# Mutating a nanobody against a Cytophagales STAS/SEC14 protein

The target is a STAS/SEC14 domain-containing protein from Cytophagales, and the binder is a 118-residue nanobody. All structures and binding changes here are computed, not measured.

Target sequence: MTKELINPFGRVYLSIKEDSQNRLIYVNWMGYLTEENVKTGAKAYTQALADAGYNCVLNDTRLIIGSWDHSMDWVINEWAPSAAKAGLKRFAMLANPESFGESSASTFLNQLKSFEAKSFDNLETAKKWLAAYSTVK

Starting nanobody: QVQLQESGGGLVQPGGSLRLSCAASGSTFIPDIMGWYRQVPGKERELVATIFADGYAGFADSARGRFTISRGNAKNTVYLQMNNLKPEDTAVYYCWSISLEQGGKYTWGQGTQVTVSS

Numbering runs sequentially along each chain and follows no antibody scheme.

The starting design sits mostly on target loops. In CDR1, D32 packs against target L63, and I33 against target L63 and I65. In CDR2, F52 lies on target M30, G31 and I65, and Y56 on target R11. In CDR3, I98 and L100 cover target R62 and L63, the backbones of G103 and G104 hydrogen-bond to target R62 and N96 respectively, and Y106 rests on target N96 and S99. From the framework, L47 meets the target's helical F100, and W108 hydrogen-bonds to target E98.

Each variant is compared with the parent sequence, meaning the best design up to that point. Mutations are always in the nanobody.

## D32T + I33L + I98Y + G104A

D32, I33 and I98 all touch target L63, and the G104 backbone bonds to target N96. Predicted binding is much weaker, and no reliable pose emerges. Reshaping several neighbors of L63 together may spoil the fit, but no single mutation can be blamed.

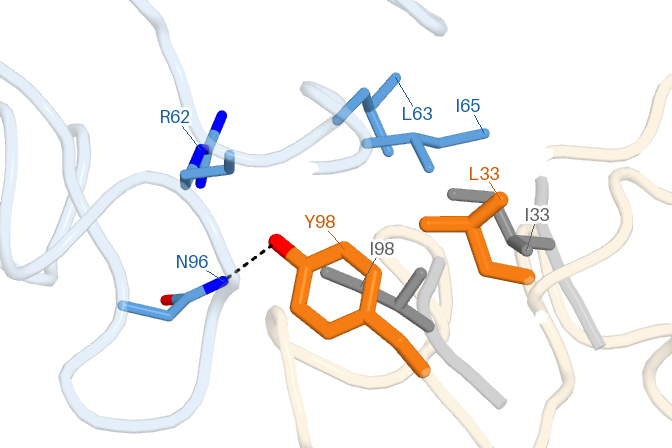
I98Y and I33L near target R62, L63, I65 and N96, with old side chains in gray, new ones in orange and target residues in blue. Only one of the repeated predictions is pictured each time, with dashes for its possible hydrogen bonds; a bond that most other predictions lack is treated as absent in the text.

## I98K + L100A

Both original side chains pack on target R62 and L63. The modelled interaction gets far weaker, leaving the nanobody without a dependable placement. The pair gives up hydrophobic surface and brings a positive charge near an arginine, which may be costly in this setting.

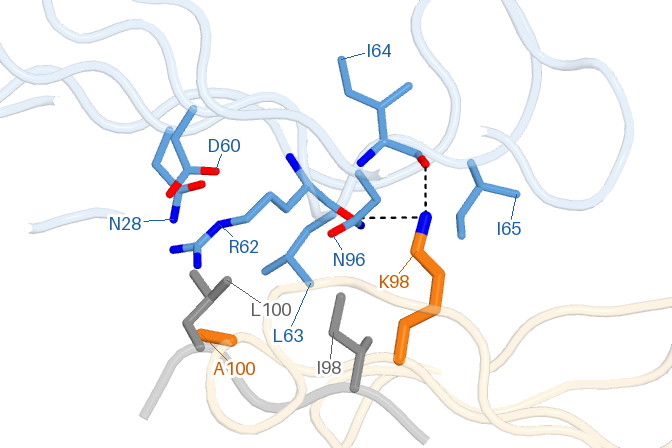
I98K and L100A beside target R62, L63, I64 and I65.

## I33V + D54Q + I98W + G104Q

I33 and I98 share target L63, D54 grazes target R11, and G104 bonds to target N96. The combination is predicted to diminish binding sharply. With the pose uncertain, crowding by tryptophan and loss of glycine's flexibility are only possible explanations.

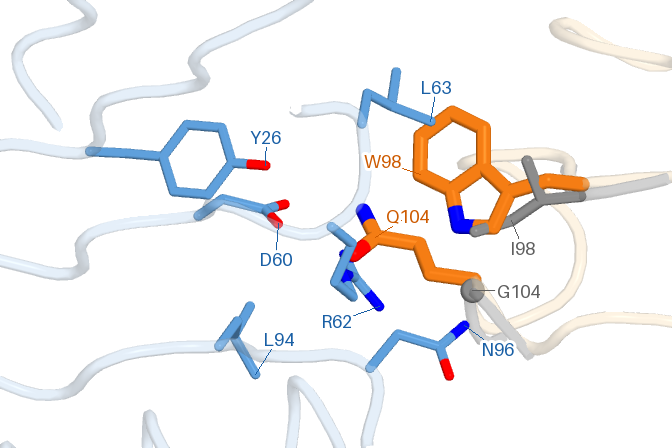
G104Q and I98W near target R62, L63 and N96.

## Y56F + L100A

Y56 lies against target R11, and L100 against target R62 and L63. This pair is predicted to be very harmful, and the complex cannot be placed with confidence. Only a hydroxyl and part of a leucine are removed, suggesting that the starting interface has little to spare.

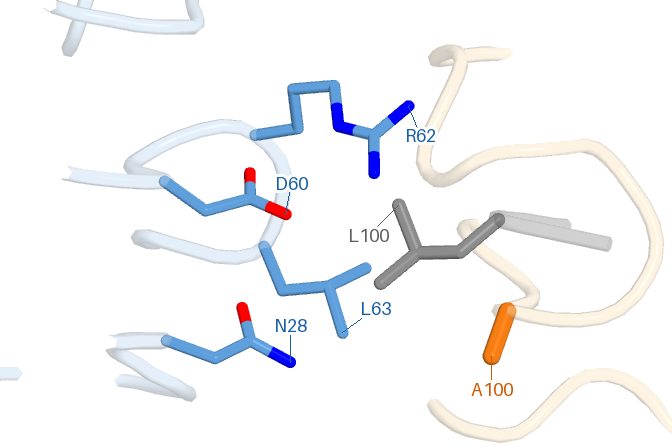
L100A beside target N28, D60, R62 and L63.

## D32G + L100Y + G103L + G104S

D32 and L100 touch target L63, while the two glycines bond through their backbones to target R62 and N96. Predicted binding is far weaker, with no trustworthy pose. Glycine allows backbone angles that other residues resist, so replacing both might distort CDR3.

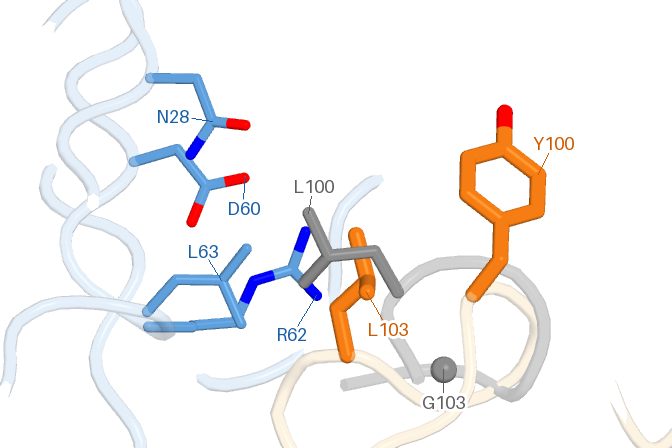
L100Y and G103L near target D60, R62 and L63.

## Y56S + I98E + G103D + Y106F

Y56 contacts target R11, I98 and G103 contact target R62, and Y106 covers target N96 and S99. The modelled interaction gets much weaker and the arrangement becomes uncertain. Acids might seem suited to R62, but any such attraction appears insufficient alongside the lost packing.

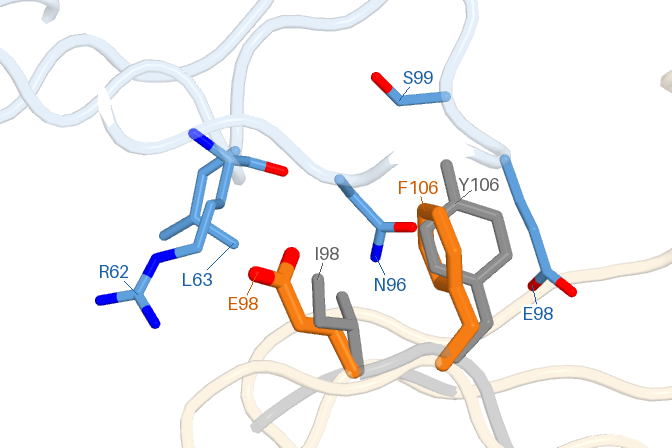
Y106F and I98E near target R62, L63, N96 and S99.

## I33A + I98K + L100P + K105R

I33, I98 and L100 surround target L63, and K105 only brushes target N96. These mutations are predicted to diminish binding greatly. No convincing pose remains, perhaps because the hydrophobic cover of L63 shrinks while proline constrains the loop.

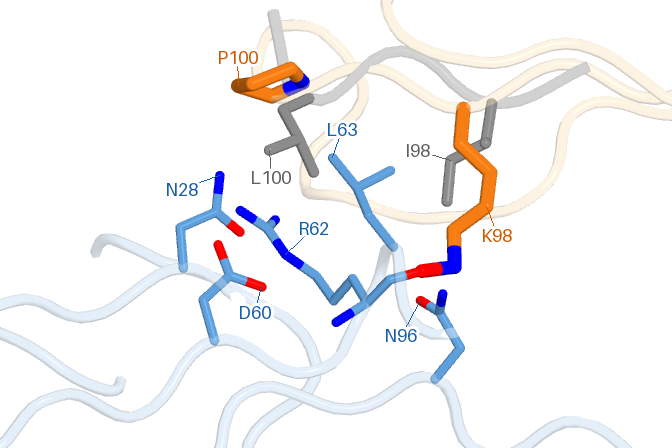
I98K and L100P beside target R62, L63 and N96.

## G58D + I98D

G58 is at the edge of contact with target Y32, and I98 packs on target R62 and L63. Again predicted binding is much weaker, without a settled pose. Either aspartate could be hard to accommodate against a largely nonpolar neighbor. The starting design remains the parent sequence.

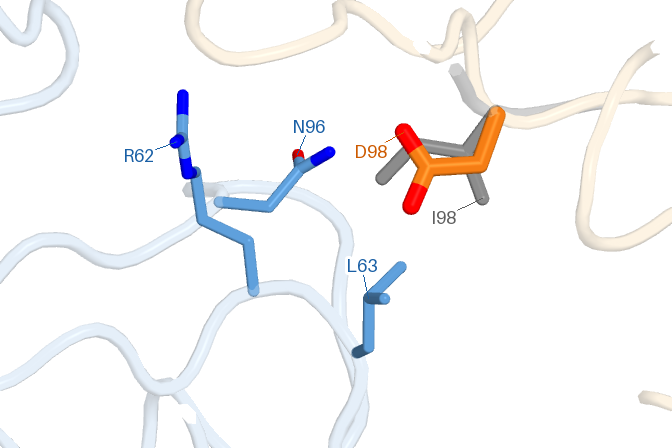
I98D near target R62, L63 and N96.

## Y56F + I98K + L100A + Y106D

Y56 rests on target R11, I98 and L100 on target R62 and L63, and Y106 on target N96 and S99. The modelled interaction gets stronger, and all four mutations enter the parent sequence.

F56 now packs on target F9 as well as R11. K98 and A100 keep contact with target L63, and K98 hydrogen-bonds to target S99. D106 lies against target S99 and F100, bonding to the latter's backbone. Nanobody R45 and W108 also reach target F100, W108 loses its bond to target E98, and the G104 backbone switches from target N96 to S99.

Three of these mutations appeared in earlier, much poorer variants, so context matters. Y106D is the newcomer and may permit a shifted fit, but it is not tested alone.

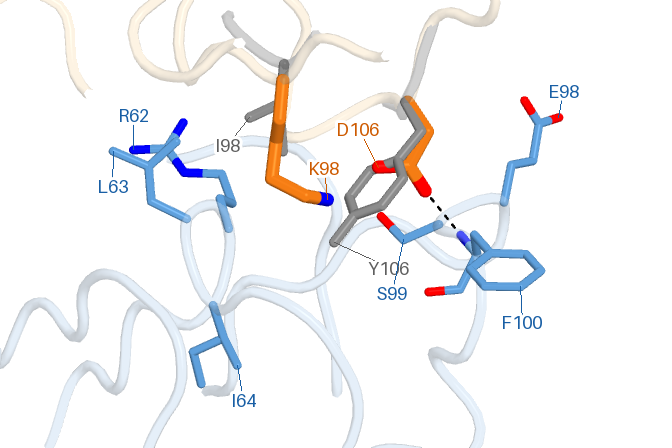
I98K and Y106D with target R62, L63, S99 and F100.

## W96L

Nanobody W96 packs on target I65. Changing it to leucine is predicted to be very harmful, and the pose loses its definition. This single mutation suggests that hydrophobicity is not enough here: the broad indole ring probably fills space that leucine cannot.

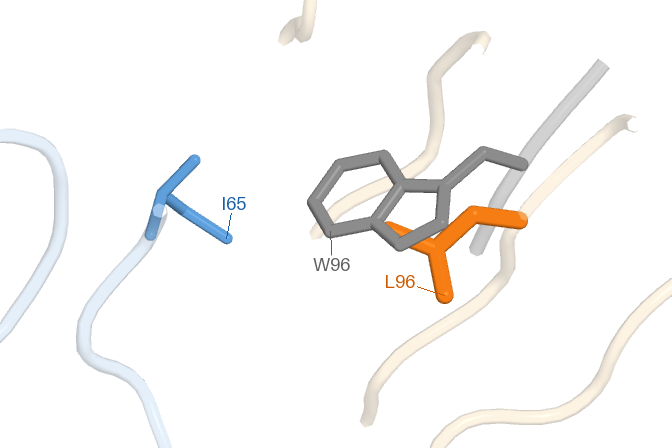
W96L beside target I65.

## T50W + K105R

T50 touches target I65, while K105 skims target N96. Together the mutations are predicted to boost binding, and both are carried forward.

W50 spans target Y32 and I65, and R105 packs on target N96. Nanobody L47 gains contact with target I65, K98 bonds to the backbone of target R62, and G104 returns from target S99 to N96. Nanobody D32 leaves target L63, and R45 leaves target F100. A large ring bridging aromatic and aliphatic surfaces is a plausible source of the gain, though the arginine may contribute too.

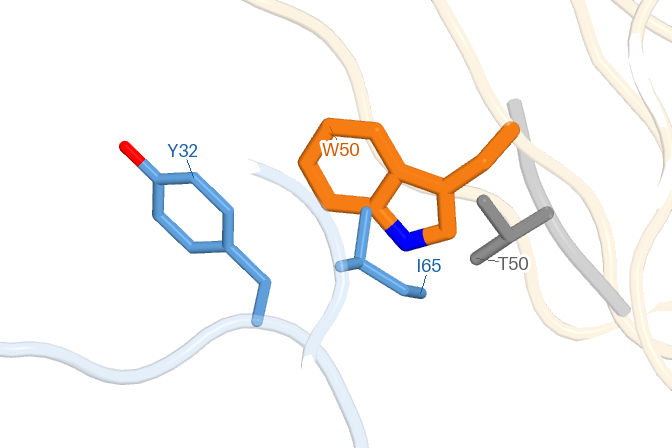
T50W with target Y32 and I65.

## D106E

In the current parent sequence, D106 makes only glancing contact with target S99. With glutamate, predicted binding is weaker, so aspartate stays. E106 touches S99 just as lightly, and nanobody K98 gains a hydrogen bond to the backbone of target I64. These contacts do not explain the decline.

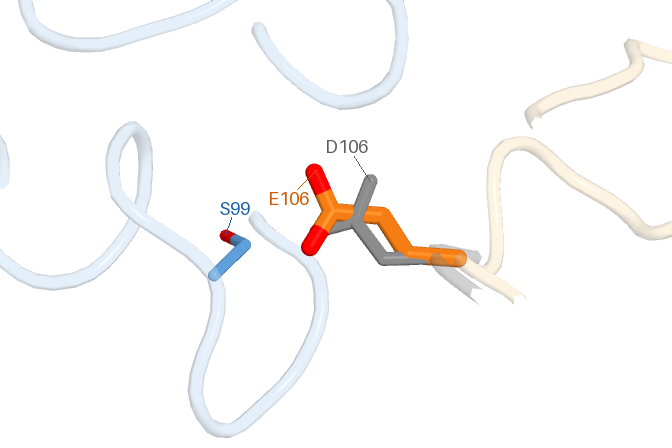
D106E near target S99.

## Q102L

Q102, in CDR3, has no lasting contact with the target. The mutation is predicted to be helpful and joins the parent sequence. Leucine makes no persistent target contact either, so the interface offers no direct explanation. An effect on the loop's shape is possible.

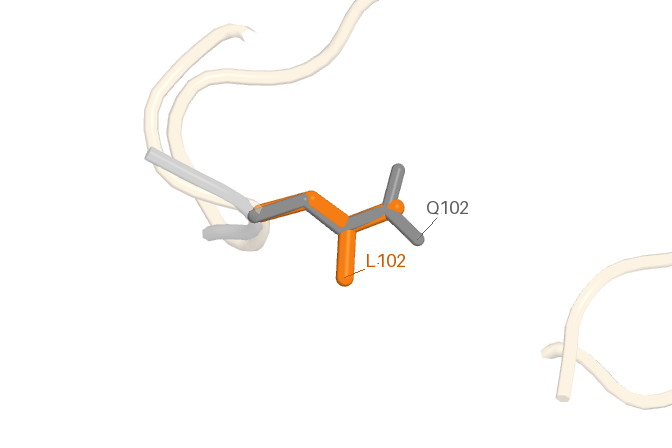
Q102L, with no target residue close enough to be drawn.

## W50I + F52E + F56Q + G104K

W50, F52 and F56 collectively cover target F9, R11, Y32 and I65, and G104 bonds to target N96. The modelled interaction gets far weaker, with no credible pose. Removing the CDR2 aromatics probably strips away much of the packing, and a glutamate near R11 does not appear to compensate.

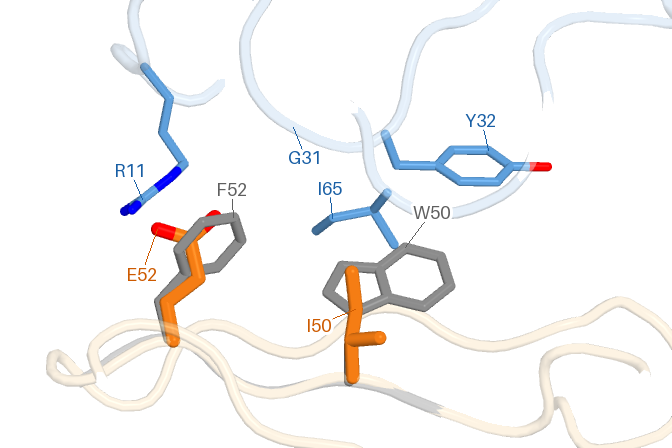
F52E and W50I near target R11, G31, Y32 and I65.

## W50T + F56Y

W50 packs on target Y32 and I65, and F56 on target F9 and R11. Restoring both starting residues is predicted to diminish binding severely, and the placement becomes unreliable. This supports the value of the CDR2 mutations as a pair, without separating the lost indole from the added hydroxyl.

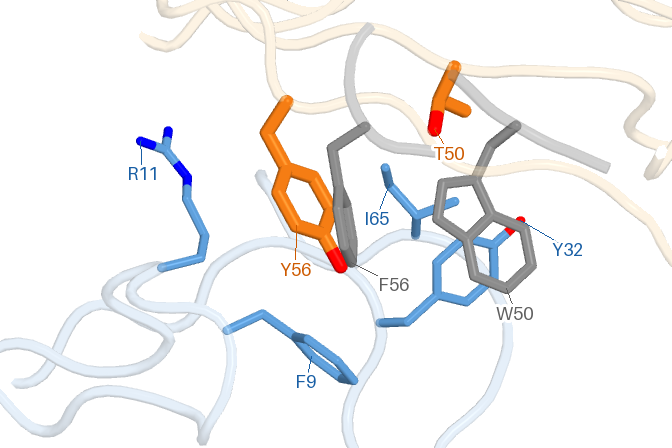
F56Y and W50T with target F9, R11, Y32 and I65.

## I33Y + D54M + R105Q + D106S

I33 packs on target I65, D54 now forms a salt bridge with target R11, R105 lies on target N96, and D106 grazes target S99. Predicted binding is much weaker, and no firm pose is found. Methionine cannot make the salt bridge and tyrosine may crowd I65, but the effects cannot be separated.

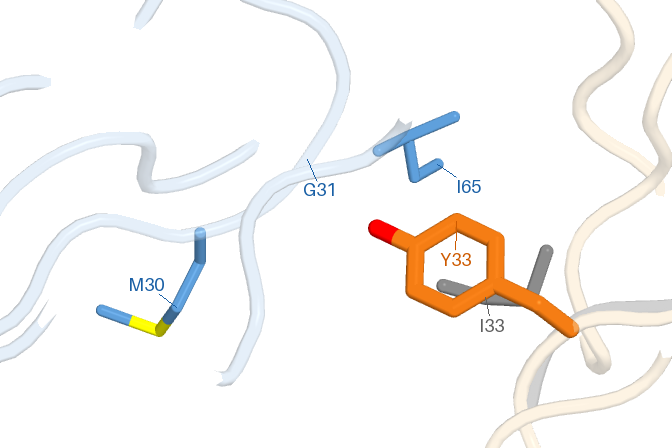
I33Y near target M30, G31 and I65.

## G103S

The G103 backbone now hydrogen-bonds to target N96. Serine is predicted to be harmless, leaving binding about the same, and the parent sequence keeps glycine. S103 makes the same bond, which suggests that this backbone contact can tolerate a small side chain.

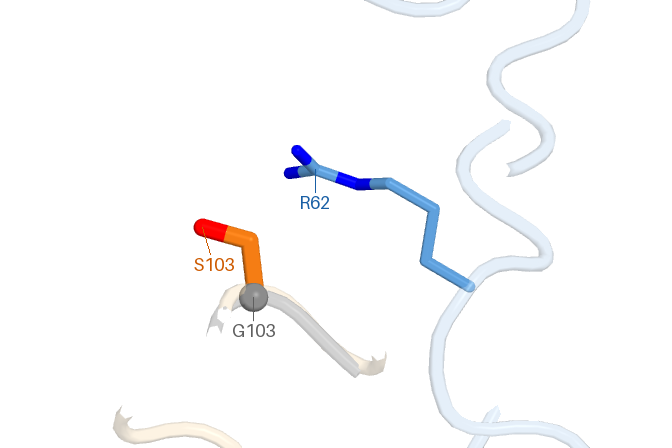
G103S near target R62.

## I33L + F52L + F56Y + R105K

I33 and F52 touch target I65, F52 and F56 touch target R11, and R105 packs on target N96. Although chemically mild, the set is predicted to be highly harmful and yields no dependable pose. The fit may need precise shapes as well as the right residue classes. F56Y recurs here, but again in company.

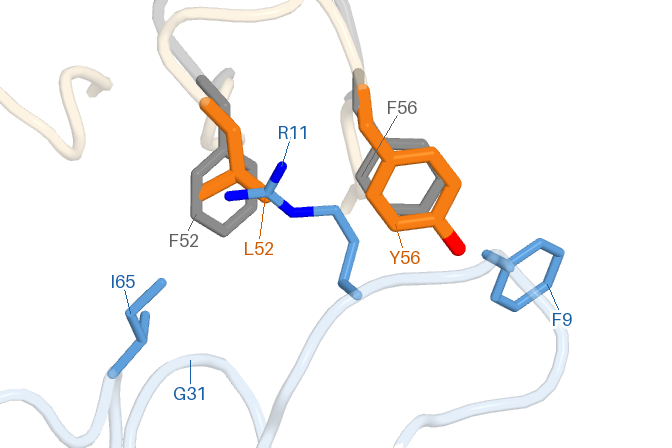
F56Y and F52L with target F9, R11, G31 and I65.

## The resulting design

The best design overall carries T50W + Y56F + I98K + L100A + Q102L + K105R + Y106D. Its predicted binding is much stronger than that of the starting nanobody, and the modelled interface is moderately confident.

Final nanobody: QVQLQESGGGLVQPGGSLRLSCAASGSTFIPDIMGWYRQVPGKERELVAWIFADGFAGFADSARGRFTISRGNAKNTVYLQMNNLKPEDTAVYYCWSKSAELGGRDTWGQGTQVTVSS

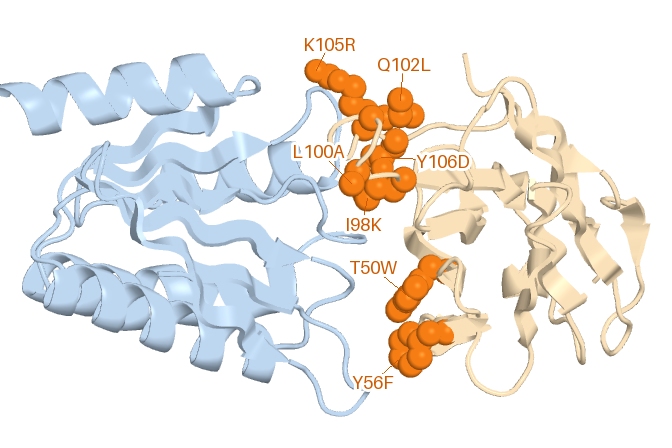
The whole final complex, with the target in pale blue, the nanobody in pale orange and side chains that differ from the start as orange spheres.

## What the predictions favor for this target

The predictions favor a hydrophobic, aromatic-rich cluster around target I65, supplied by nanobody I33, L47, W50, F52 and W96, with L47 and W50 also covering target Y32. The evidence for a large ring is clearest at position 96, where it is tested alone. Target R11 is met by F52, F56 and the acidic D54, with F56 extending to target F9. Framework Y37 and W108 provide aromatic packing for target F100.

In CDR3, the favored arrangement has K98 bonding to the backbone of target R62, and both K98 and the small A100 against target L63. That pair is favorable only in variants that also carry F56 and D106. Target N96 takes packing from R105 and backbone bonds from positions 103 and 104. Glycine or serine serves at 103, while every variant replacing G104 fares poorly, always with other mutations present. Aspartate is preferred to glutamate at 106, and leucine to glutamine at 102, for reasons the contacts do not reveal.

The predictions argue against shrinking W96, stripping the CDR2 aromatics or changing several residues around target I65 at once. They also caution against discarding a mutation after one poor combination, since its value can depend on its neighbors.